Designing a nanobody against a Bacteroidota arsenate reductase

The target is arsenate reductase (glutaredoxin) from Bacteroidota: MVRIYHNPRCRKSRAGLDFLKTKNIDFEIIEYMKKSLPASEIRSILKKSGLKIEDLLRKQEDDYKNLIKGKQLTEDELIDMIVSFPNLLQRPIVISDTQAVIADPPENLNIIL

The starting nanobody, numbered sequentially along its chain: QVQLVESGGGLVQAGGSLRLSCVVSGSTSNVRLMGWYRQAPGKQRELVAAILRSGTFIYVDSVKGRFTISKDNAKKTVYLQMNSLKPEDTADYFCNLIASDDEYLDVWGQGTQVTVSS

Structure prediction before any mutation:
């Protein structure tokens, strides 16, 4: 089952969702700002995408600048920060049974579809 | 389930000190963060200080050097020592606990008021 981690207030997240809708597949929308992610899901995204934890961080966020920037936090600590401050999570993220991508640009979805 | 109860708030003059306590009752595993937030009237709730599972301390710049977060695992209590208090520290202070592995748990206390008079 394909899932998209989506923030409807984000233009890039909406673009990724719109692109996914053109693919005529079943998927579930997860509004992670309302229904936050457990740490195991963040680890699943990293495993399936091959991305580094730093790639999942939105470095322009005040929470990044105020709490993370300039600190030497471990991967596990950065996961804990994303769990605790969901606005840090890069979006949109699309995950299948075997793969995950950041769907910005939306064409990155072609890798897993 | 898990409950958080804050205490130690009150009225204090500028330059004074207070120590807030947050007692954790119930059982939880996989605690990722314990922290203190504050909310002044008409403003959004903001993080003040936190302890990560690793033991790493996080402070916002406005309180760094003045506030100290600590915990006593035996008493299941998290403390916020607030020194050199300023009127802008006036707010409701809330304890928060985030636990997560396969399931997400986000627990808040009821808050304790801190008022700093000029």
């Amino acid at each position: 089952m394909v899932r998209i981690y989506h923030n409807p207030r984000c233009r890039k997240s909406r673009a990724g969702l719109d692109f996914l809708k053109t693919k005529n597949i079943d998927f579930e929308i997860i509004e992670y700002m309302k229904k936050s992610l457990p740490a195991s899901e963040i680890r699943s995204i990293l495993k399936k995408s091959g991305l580094k934890i730093e790639d999942l961080l939105r470095k322009q966020e005040d929470d990044y600048k105020n709490l993370i920037k300039g600190k030497q936090l471990t991967e596990d600590e950065l996961i804990d920060m994303i769990v605790s401050f969901p606005n840090l999570l890069q979006r949109p993220i699309v995950i299948s049974d075997t793969q995950a991508v950041i769907a910005d640009p939306p064409e990155n979805l072609n890798i897993i579809l | 389930q898990v409950q958080l109860v804050e205490s130690g708030g009150g009225l204090v003059q500028a330059g004074g000190s207070l120590r807030l306590s947050c007692v954790v009752s119930g059982s939880t595993s996989n605690v990722r963060l314990m922290g203190w937030y504050r909310q002044a009237p008409g403003k959004q709730r903001e993080l003040v200080a936190a302890i990560l599972r690793s033991g790493t301390f996080i402070y916002v710049d406005s309180v760094k050097g003045r506030f100290t977060i600590s915990k006593d695992n035996a008493k299941k209590t998290v403390y916020l020592q607030m020194n050199s208090l300023k009127p802008e520290d006036t707010a409701d202070y809330f304890c928060n606990l985030i636990a997560s592995d396969d399931e997400y748990l986000d627990v808040w206390g009821q808050g304790t008021q801190v008022t700093v008079s000029s």

Every structure and effect here is computed rather than measured, and each verdict reflects how a predictive model rates the interface.

1. Problem: What happens on changing the binder's serine 54 to glutamine? This CDR2 serine rests against the target's Glu77 and hydrogen-bonds to it. Solution: The mutant scores far below the parent, here the starting design, and is dropped. The model cannot place it reliably on the target. Glutamine can also donate hydrogen bonds, but it may be too long for so close a contact.

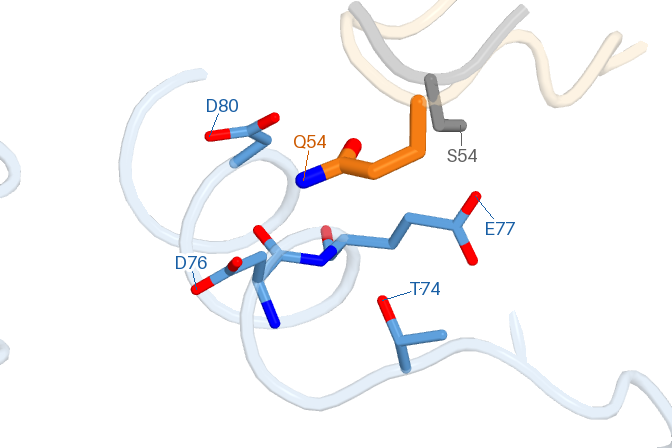
Serine 54 to glutamine, overlaid on the parent's pose near Glu77 and Asp80, with the old side chain gray, the new one orange and target residues blue. In every panel, a dashed line is a polar contact in that particular model; the text follows the consensus of the predictions, so the two can differ.

2. Problem: In the binder's CDR3, Ser100 hydrogen-bonds to the backbone of the target's Ala39. What does serine 100 to valine do? Solution: Predicted binding is much weaker, and the parent stays. No dependable pose emerges. Valine has no hydroxyl to make that bond, and its branch may crowd the target's backbone.

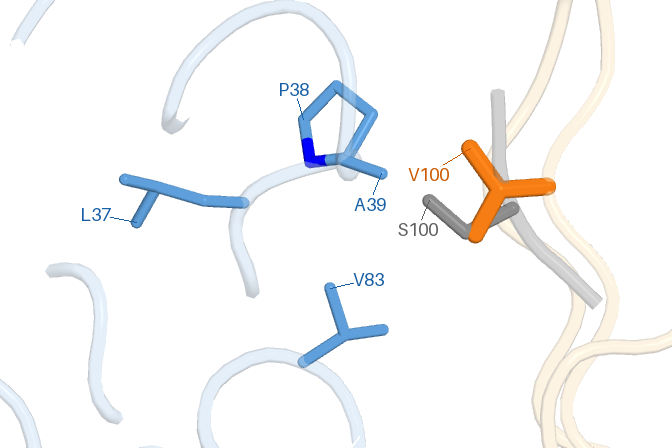
Serine 100 to valine, overlaid on the parent's pose beside the target's Pro38, Ala39 and Val83.

3. Problem: The binder's Tyr59, in CDR2, only grazes the target's Asn66. How does tyrosine 59 to tryptophan fare? Solution: This mutant is predicted to bind more tightly and becomes the parent. Trp59 merely brushes the target's Leu67, but the binder's Ile58 now packs against the target's Met81, and its Lys64 no longer sits near the target's like-charged Lys71. The benefit may therefore be indirect, through a small shift in how the nanobody sits.

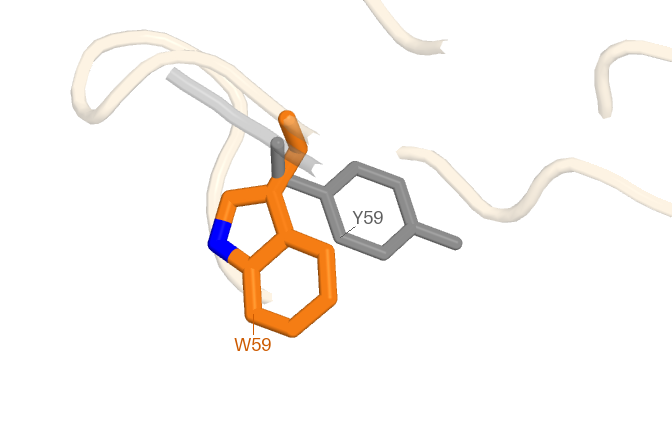
Tyrosine 59 to tryptophan, with no target residue near enough to be drawn.

4. Problem: Does shortening a CDR3 acid, glutamate 103 to aspartate, matter? The binder's Glu103 makes only glancing contact with the target's Pro38. Solution: The mutant scores level with the parent and is set aside. Asp103 skims Pro38 in the same way, which suggests that little depends on this side chain's length.

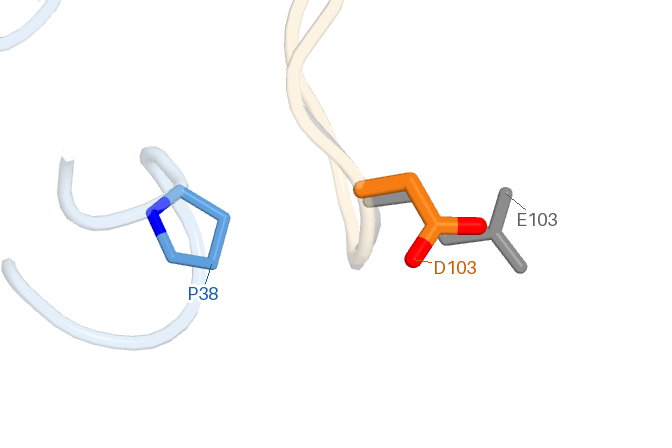
Glutamate 103 to aspartate, next to the target's Pro38.

5. Problem: What about removing the charge from that same binder residue at the edge of the target's Pro38, with glutamate 103 to glutamine? Solution: Predicted binding is essentially unchanged, so Glu103 stays. Gln103 has no lasting contact with the target, and the charge appears to contribute little.

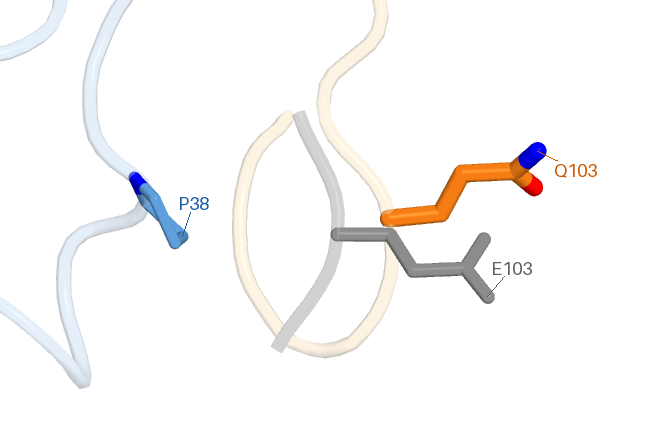
Glutamate 103 to glutamine, near the target's Pro38.

6. Problem: The binder's Asp102, also in CDR3, hydrogen-bonds to Ser40 on a target helix. What follows from aspartate 102 to phenylalanine? Solution: The mutant and parent score about the same, and the parent is retained. Phe102 gives up the bond and finds no stable partner. That bond seems dispensable, perhaps because water competes for it.

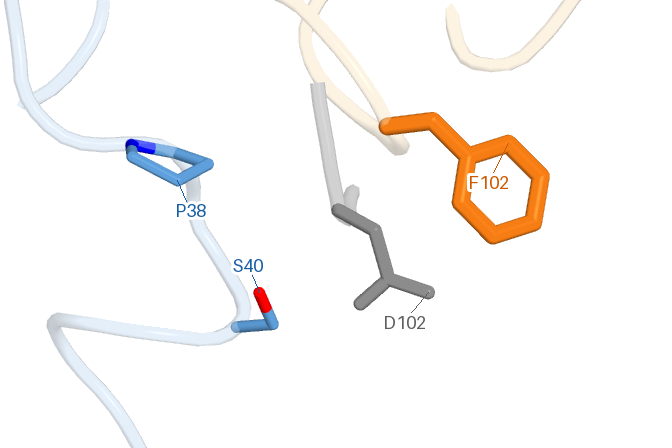
Aspartate 102 to phenylalanine, by the target's Pro38 and Ser40.

7. Problem: How does the binder respond to serine 54 to aspartate, where the serine hydrogen-bonds to the target's Glu77? Solution: It is predicted to bind far more weakly, and the substitution is discarded. The model finds no trustworthy arrangement for the pair. Aspartate is short, but it replaces a hydrogen-bond donor with a negative charge that would likely repel Glu77.

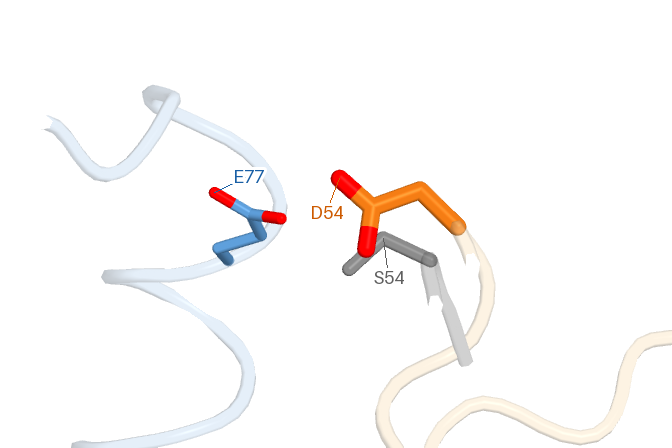
Serine 54 to aspartate, with the target's Glu77.

8. Problem: In the current parent, Arg53 of CDR2 forms a salt bridge with the target's Asp80 while lying near the target's positive Arg43. What is the effect of arginine 53 to asparagine? Solution: There is no real change in the prediction, and Arg53 stays. Asn53 only just reaches Asp80. Losing an attraction and a repulsion together may roughly cancel out.

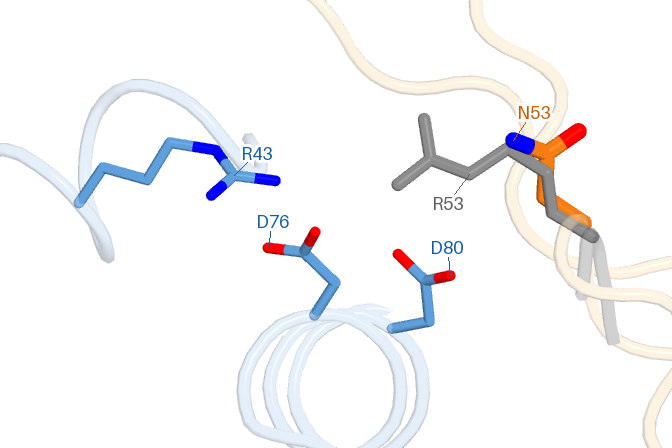
Arginine 53 to asparagine, near the target's Arg43, Asp76 and Asp80.

9. Problem: What if the binder's hydroxyl facing the target's Glu77 gives way to a positive charge, through serine 54 to lysine? Solution: The mutant lands far below the parent and is dropped. Its position on the target is uncertain. Lysine could in principle pair with glutamate, but as with glutamine, a long side chain probably does not fit.

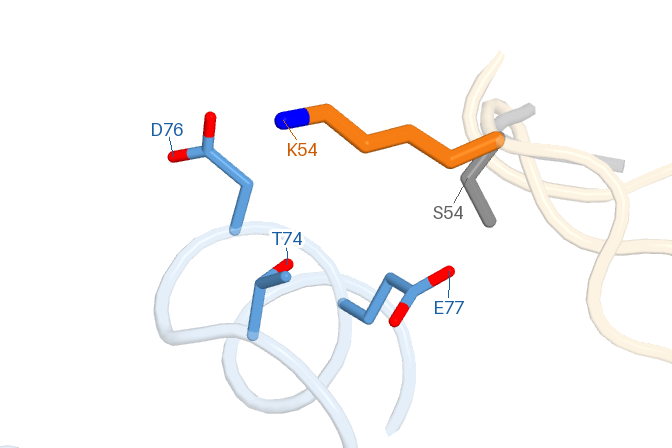
Serine 54 to lysine, overlaid on the parent's pose near the target's Asp76 and Glu77.

10. Problem: What comes of combining leucine 52 to phenylalanine, aspartate 101 to serine and tyrosine 104 to phenylalanine? The binder's Leu52 packs against the target's Glu77 and Met81, Asp101 hydrogen-bonds with its Ser40 through backbone atoms, and Tyr104 lies against its Ser36 and Val83. Solution: Predicted binding is weaker, so none is kept. Phe52 adds contact with Asp80, but Ser101 loses the Ser40 bonds and Phe104 leaves Val83. The binder's Thr56, Ile58 and Trp59 gain packing, while its Leu33 comes away from the target's Ser84 and Phe85. The nanobody may be tilting toward CDR2, though no single substitution can be blamed.

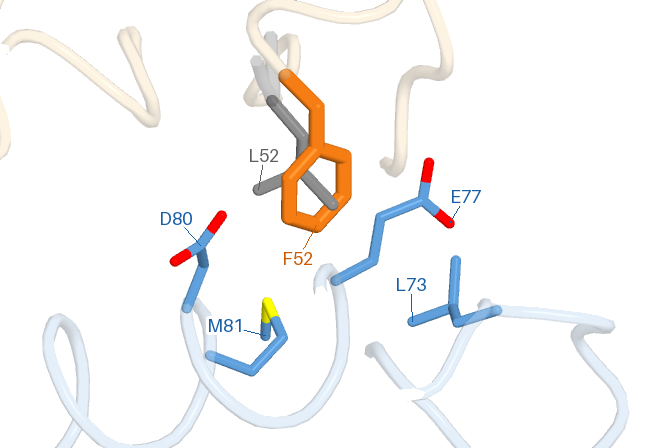
Leucine 52 to phenylalanine, among the target's Leu73, Glu77, Asp80 and Met81.

11. Problem: What does tyrosine 104 to histidine do on its own? The binder's tyrosine, in CDR3, packs against the target's Ser36 and Val83. Solution: The mutant scores above the parent and takes its place. His104 keeps both contacts. The binder's Arg32 now also reaches Val83, and its Asp101 gains a backbone-to-backbone hydrogen bond with the target's Ala39. The smaller ring plausibly lets CDR3 settle closer.

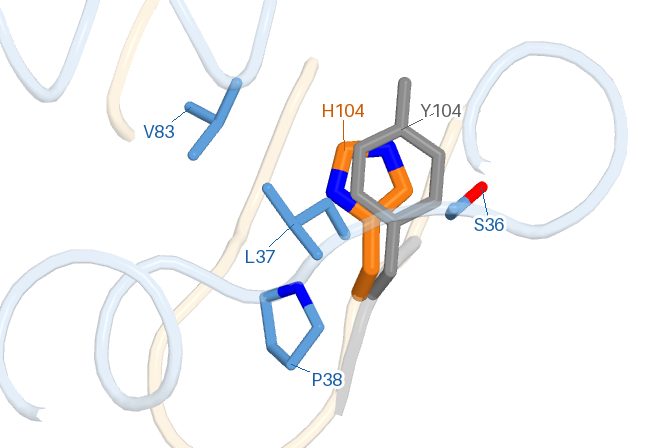
Tyrosine 104 to histidine, beside the target's Ser36, Pro38 and Val83.

12. Problem: How does CDR2 handle leucine 52 to arginine, arginine 53 to phenylalanine and threonine 56 to leucine together? The binder's Leu52 covers the target's Glu77 and Met81, Arg53 pairs with its Asp80 near Arg43, and Thr56 hydrogen-bonds to Glu77. Solution: The mutant is predicted to bind much more weakly and is abandoned. No convincing pose is found. The new side chains cannot make the old salt bridge from position 53 or the hydrogen bond from 56, and a charge now faces Met81, but these possible costs cannot be separated.

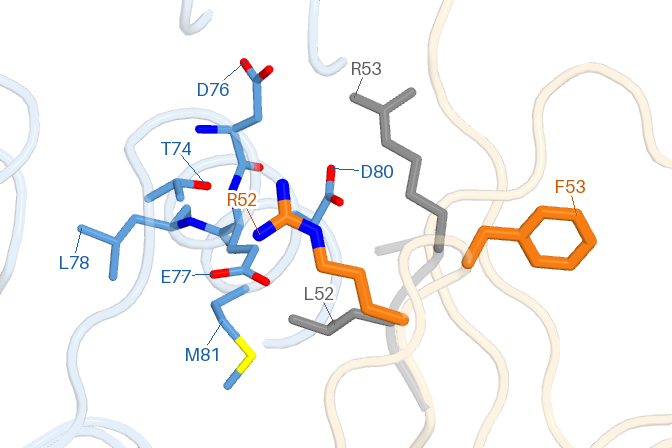
Leucine 52 to arginine and arginine 53 to phenylalanine, overlaid on the parent's pose near the target's Glu77, Asp80 and Met81.

13. Problem: Serine 54 to threonine adds a methyl group to the binder residue that packs against and hydrogen-bonds to the target's Glu77. What is the result? Solution: It scores below the parent, though less severely than the other substitutions here, and Ser54 stays. Thr54 preserves both the bond and the packing, so the contacts do not explain the drop. Taken together, the mutants suggest a site that needs a hydroxyl and has little spare room.

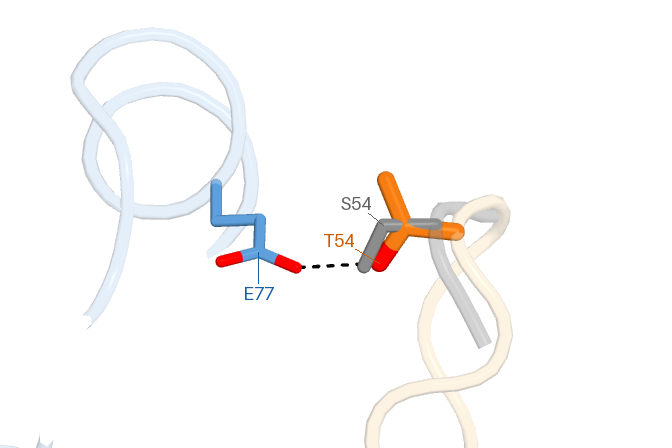
Serine 54 to threonine, against the target's Glu77.

14. Problem: In this parent, the binder's Ser100 packs against the target's Val83 as well as bonding to the Ala39 backbone. How does serine 100 to isoleucine fare? Solution: Predicted binding falls sharply, and the parent stands. Ile100 holds no consistent contact. The binder's Arg32 also loses Val83, its Ile98 loses the target's Ser84, and its Asp101 loses the backbone bond to Ala39. As with valine, a branched, nonpolar group probably keeps CDR3 from seating.

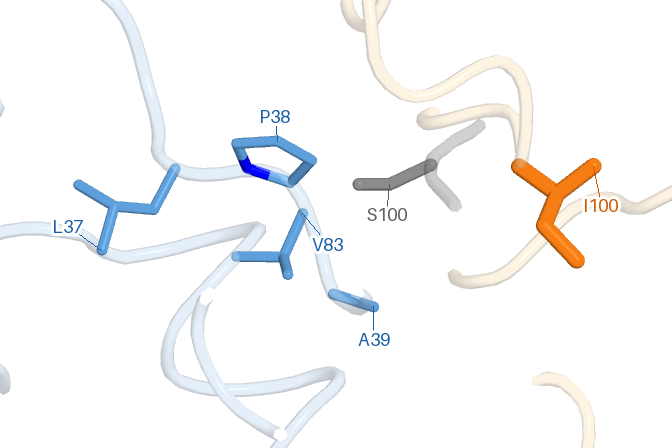
Serine 100 to isoleucine, near the target's Pro38, Ala39 and Val83.

15. Problem: What happens with leucine 52 to alanine, serine 100 to aspartate and aspartate 101 to tryptophan? The binder's Leu52 packs on the target's Glu77 and Met81, and Ser100 meets its Ala39 and Val83. Asp101 bonds with the target's Ala39 and Ser40 and now forms a salt bridge with its Arg43. Solution: The mutant scores far below the parent and is dropped. The model cannot settle on a pose. Less packing, a lost hydroxyl and a bulky ring in place of an acid could each contribute.

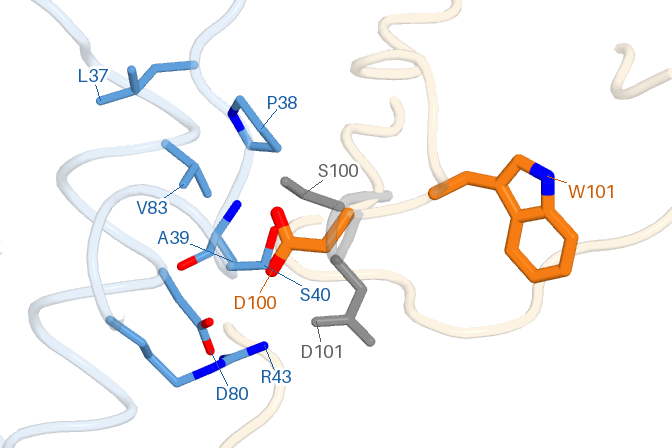
Aspartate 101 to tryptophan and serine 100 to aspartate, overlaid on the parent's pose near the target's Ala39, Ser40, Arg43 and Val83.

16. Problem: The binder's Leu33, in CDR1, packs against the target's Ser84 and Phe85. What does leucine 33 to methionine change? Solution: The mutant is predicted to bind far more weakly, so Leu33 stays. Met33 touches the same residues, but the binder's Arg32 loses the target's Val83, and its Asp101 loses the backbone-to-backbone bonds with Ala39 and Ser40. The longer side chain may shift the nanobody enough to loosen CDR3.

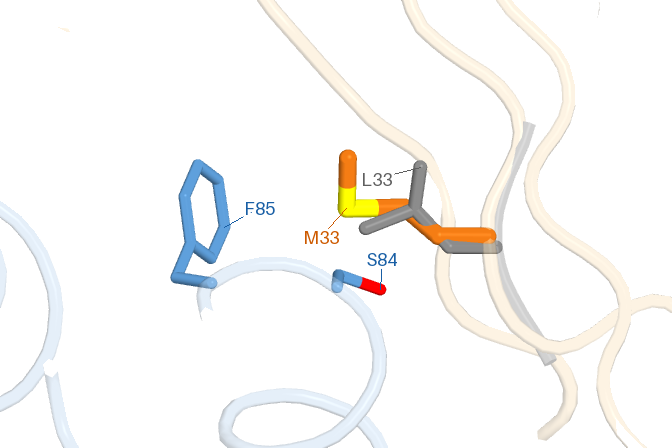
Leucine 33 to methionine, against the target's Ser84 and Phe85.

17. Problem: What is the joint effect of isoleucine 58 to leucine, aspartate 101 to glutamate and glutamate 103 to aspartate? The binder's Ile58 packs against the target's Leu67 and Met81, Asp101 engages its Ala39, Ser40 and Arg43, and Glu103 grazes its Pro38. Solution: Tighter binding is predicted, and all three are carried forward. Leu58 keeps only Met81, while Glu101 and Asp103 retain their predecessors' contacts. The binder's Arg53 is no longer close to Arg43, which may ease repulsion. The change at 103 was neutral alone in an earlier parent, but the gain cannot be assigned to any one substitution.

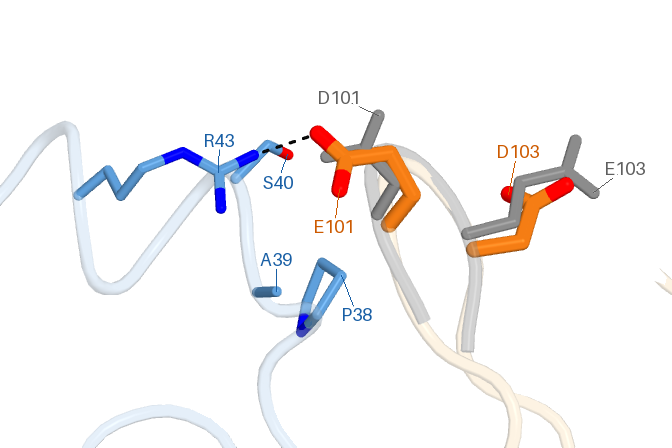
Aspartate 101 to glutamate and glutamate 103 to aspartate, beside the target's Pro38, Ala39, Ser40 and Arg43.

That mutant is the best design overall. It carries Leu58, Trp59, Glu101, Asp103 and His104, scores far above the starting nanobody and has a confidently predicted interface.

Its sequence is: QVQLVESGGGLVQAGGSLRLSCVVSGSTSNVRLMGWYRQAPGKQRELVAAILRSGTFLWVDSVKGRFTISKDNAKKTVYLQMNSLKPEDTADYFCNLIASEDDHLDVWGQGTQVTVSS

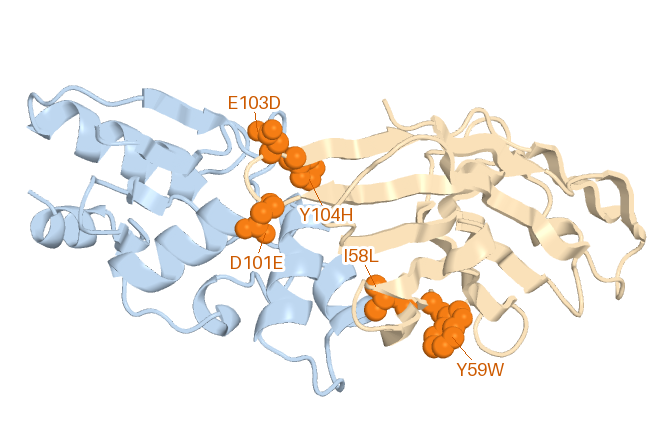
The final complex, with the target pale blue, the binder pale orange and side chains that differ from the start as orange spheres.

The predictions favor a binder with small hydroxyl side chains at two sites: Ser54 facing the target's Glu77, supported by Thr56, and Ser100 facing the Ala39 backbone. Next to Ser100, they favor an acid at 101 that pairs with the target's Arg43 while its backbone bonds to Ala39 and Ser40. The binder's Arg32 supplies a salt bridge to the target's Asp80, though it was never varied.

Nonpolar packing comes from the binder's Leu52 and Leu58 on the target's Met81, Leu33 and Leu47 on Phe85, and Ile98 on Val83 and Ser84. Histidine is preferred to tyrosine at binder position 104, and tryptophan to tyrosine at 59, the latter apparently for indirect reasons. Binder positions 53, 102 and 103 tolerate the single substitutions tried.

The predictions argue against anything larger or charged at binder position 54, branched nonpolar residues at 100, and methionine at 33. On this target, even a substitution that keeps its own contacts can weaken predicted binding, so check that CDR3 still meets Ala39 and Ser40.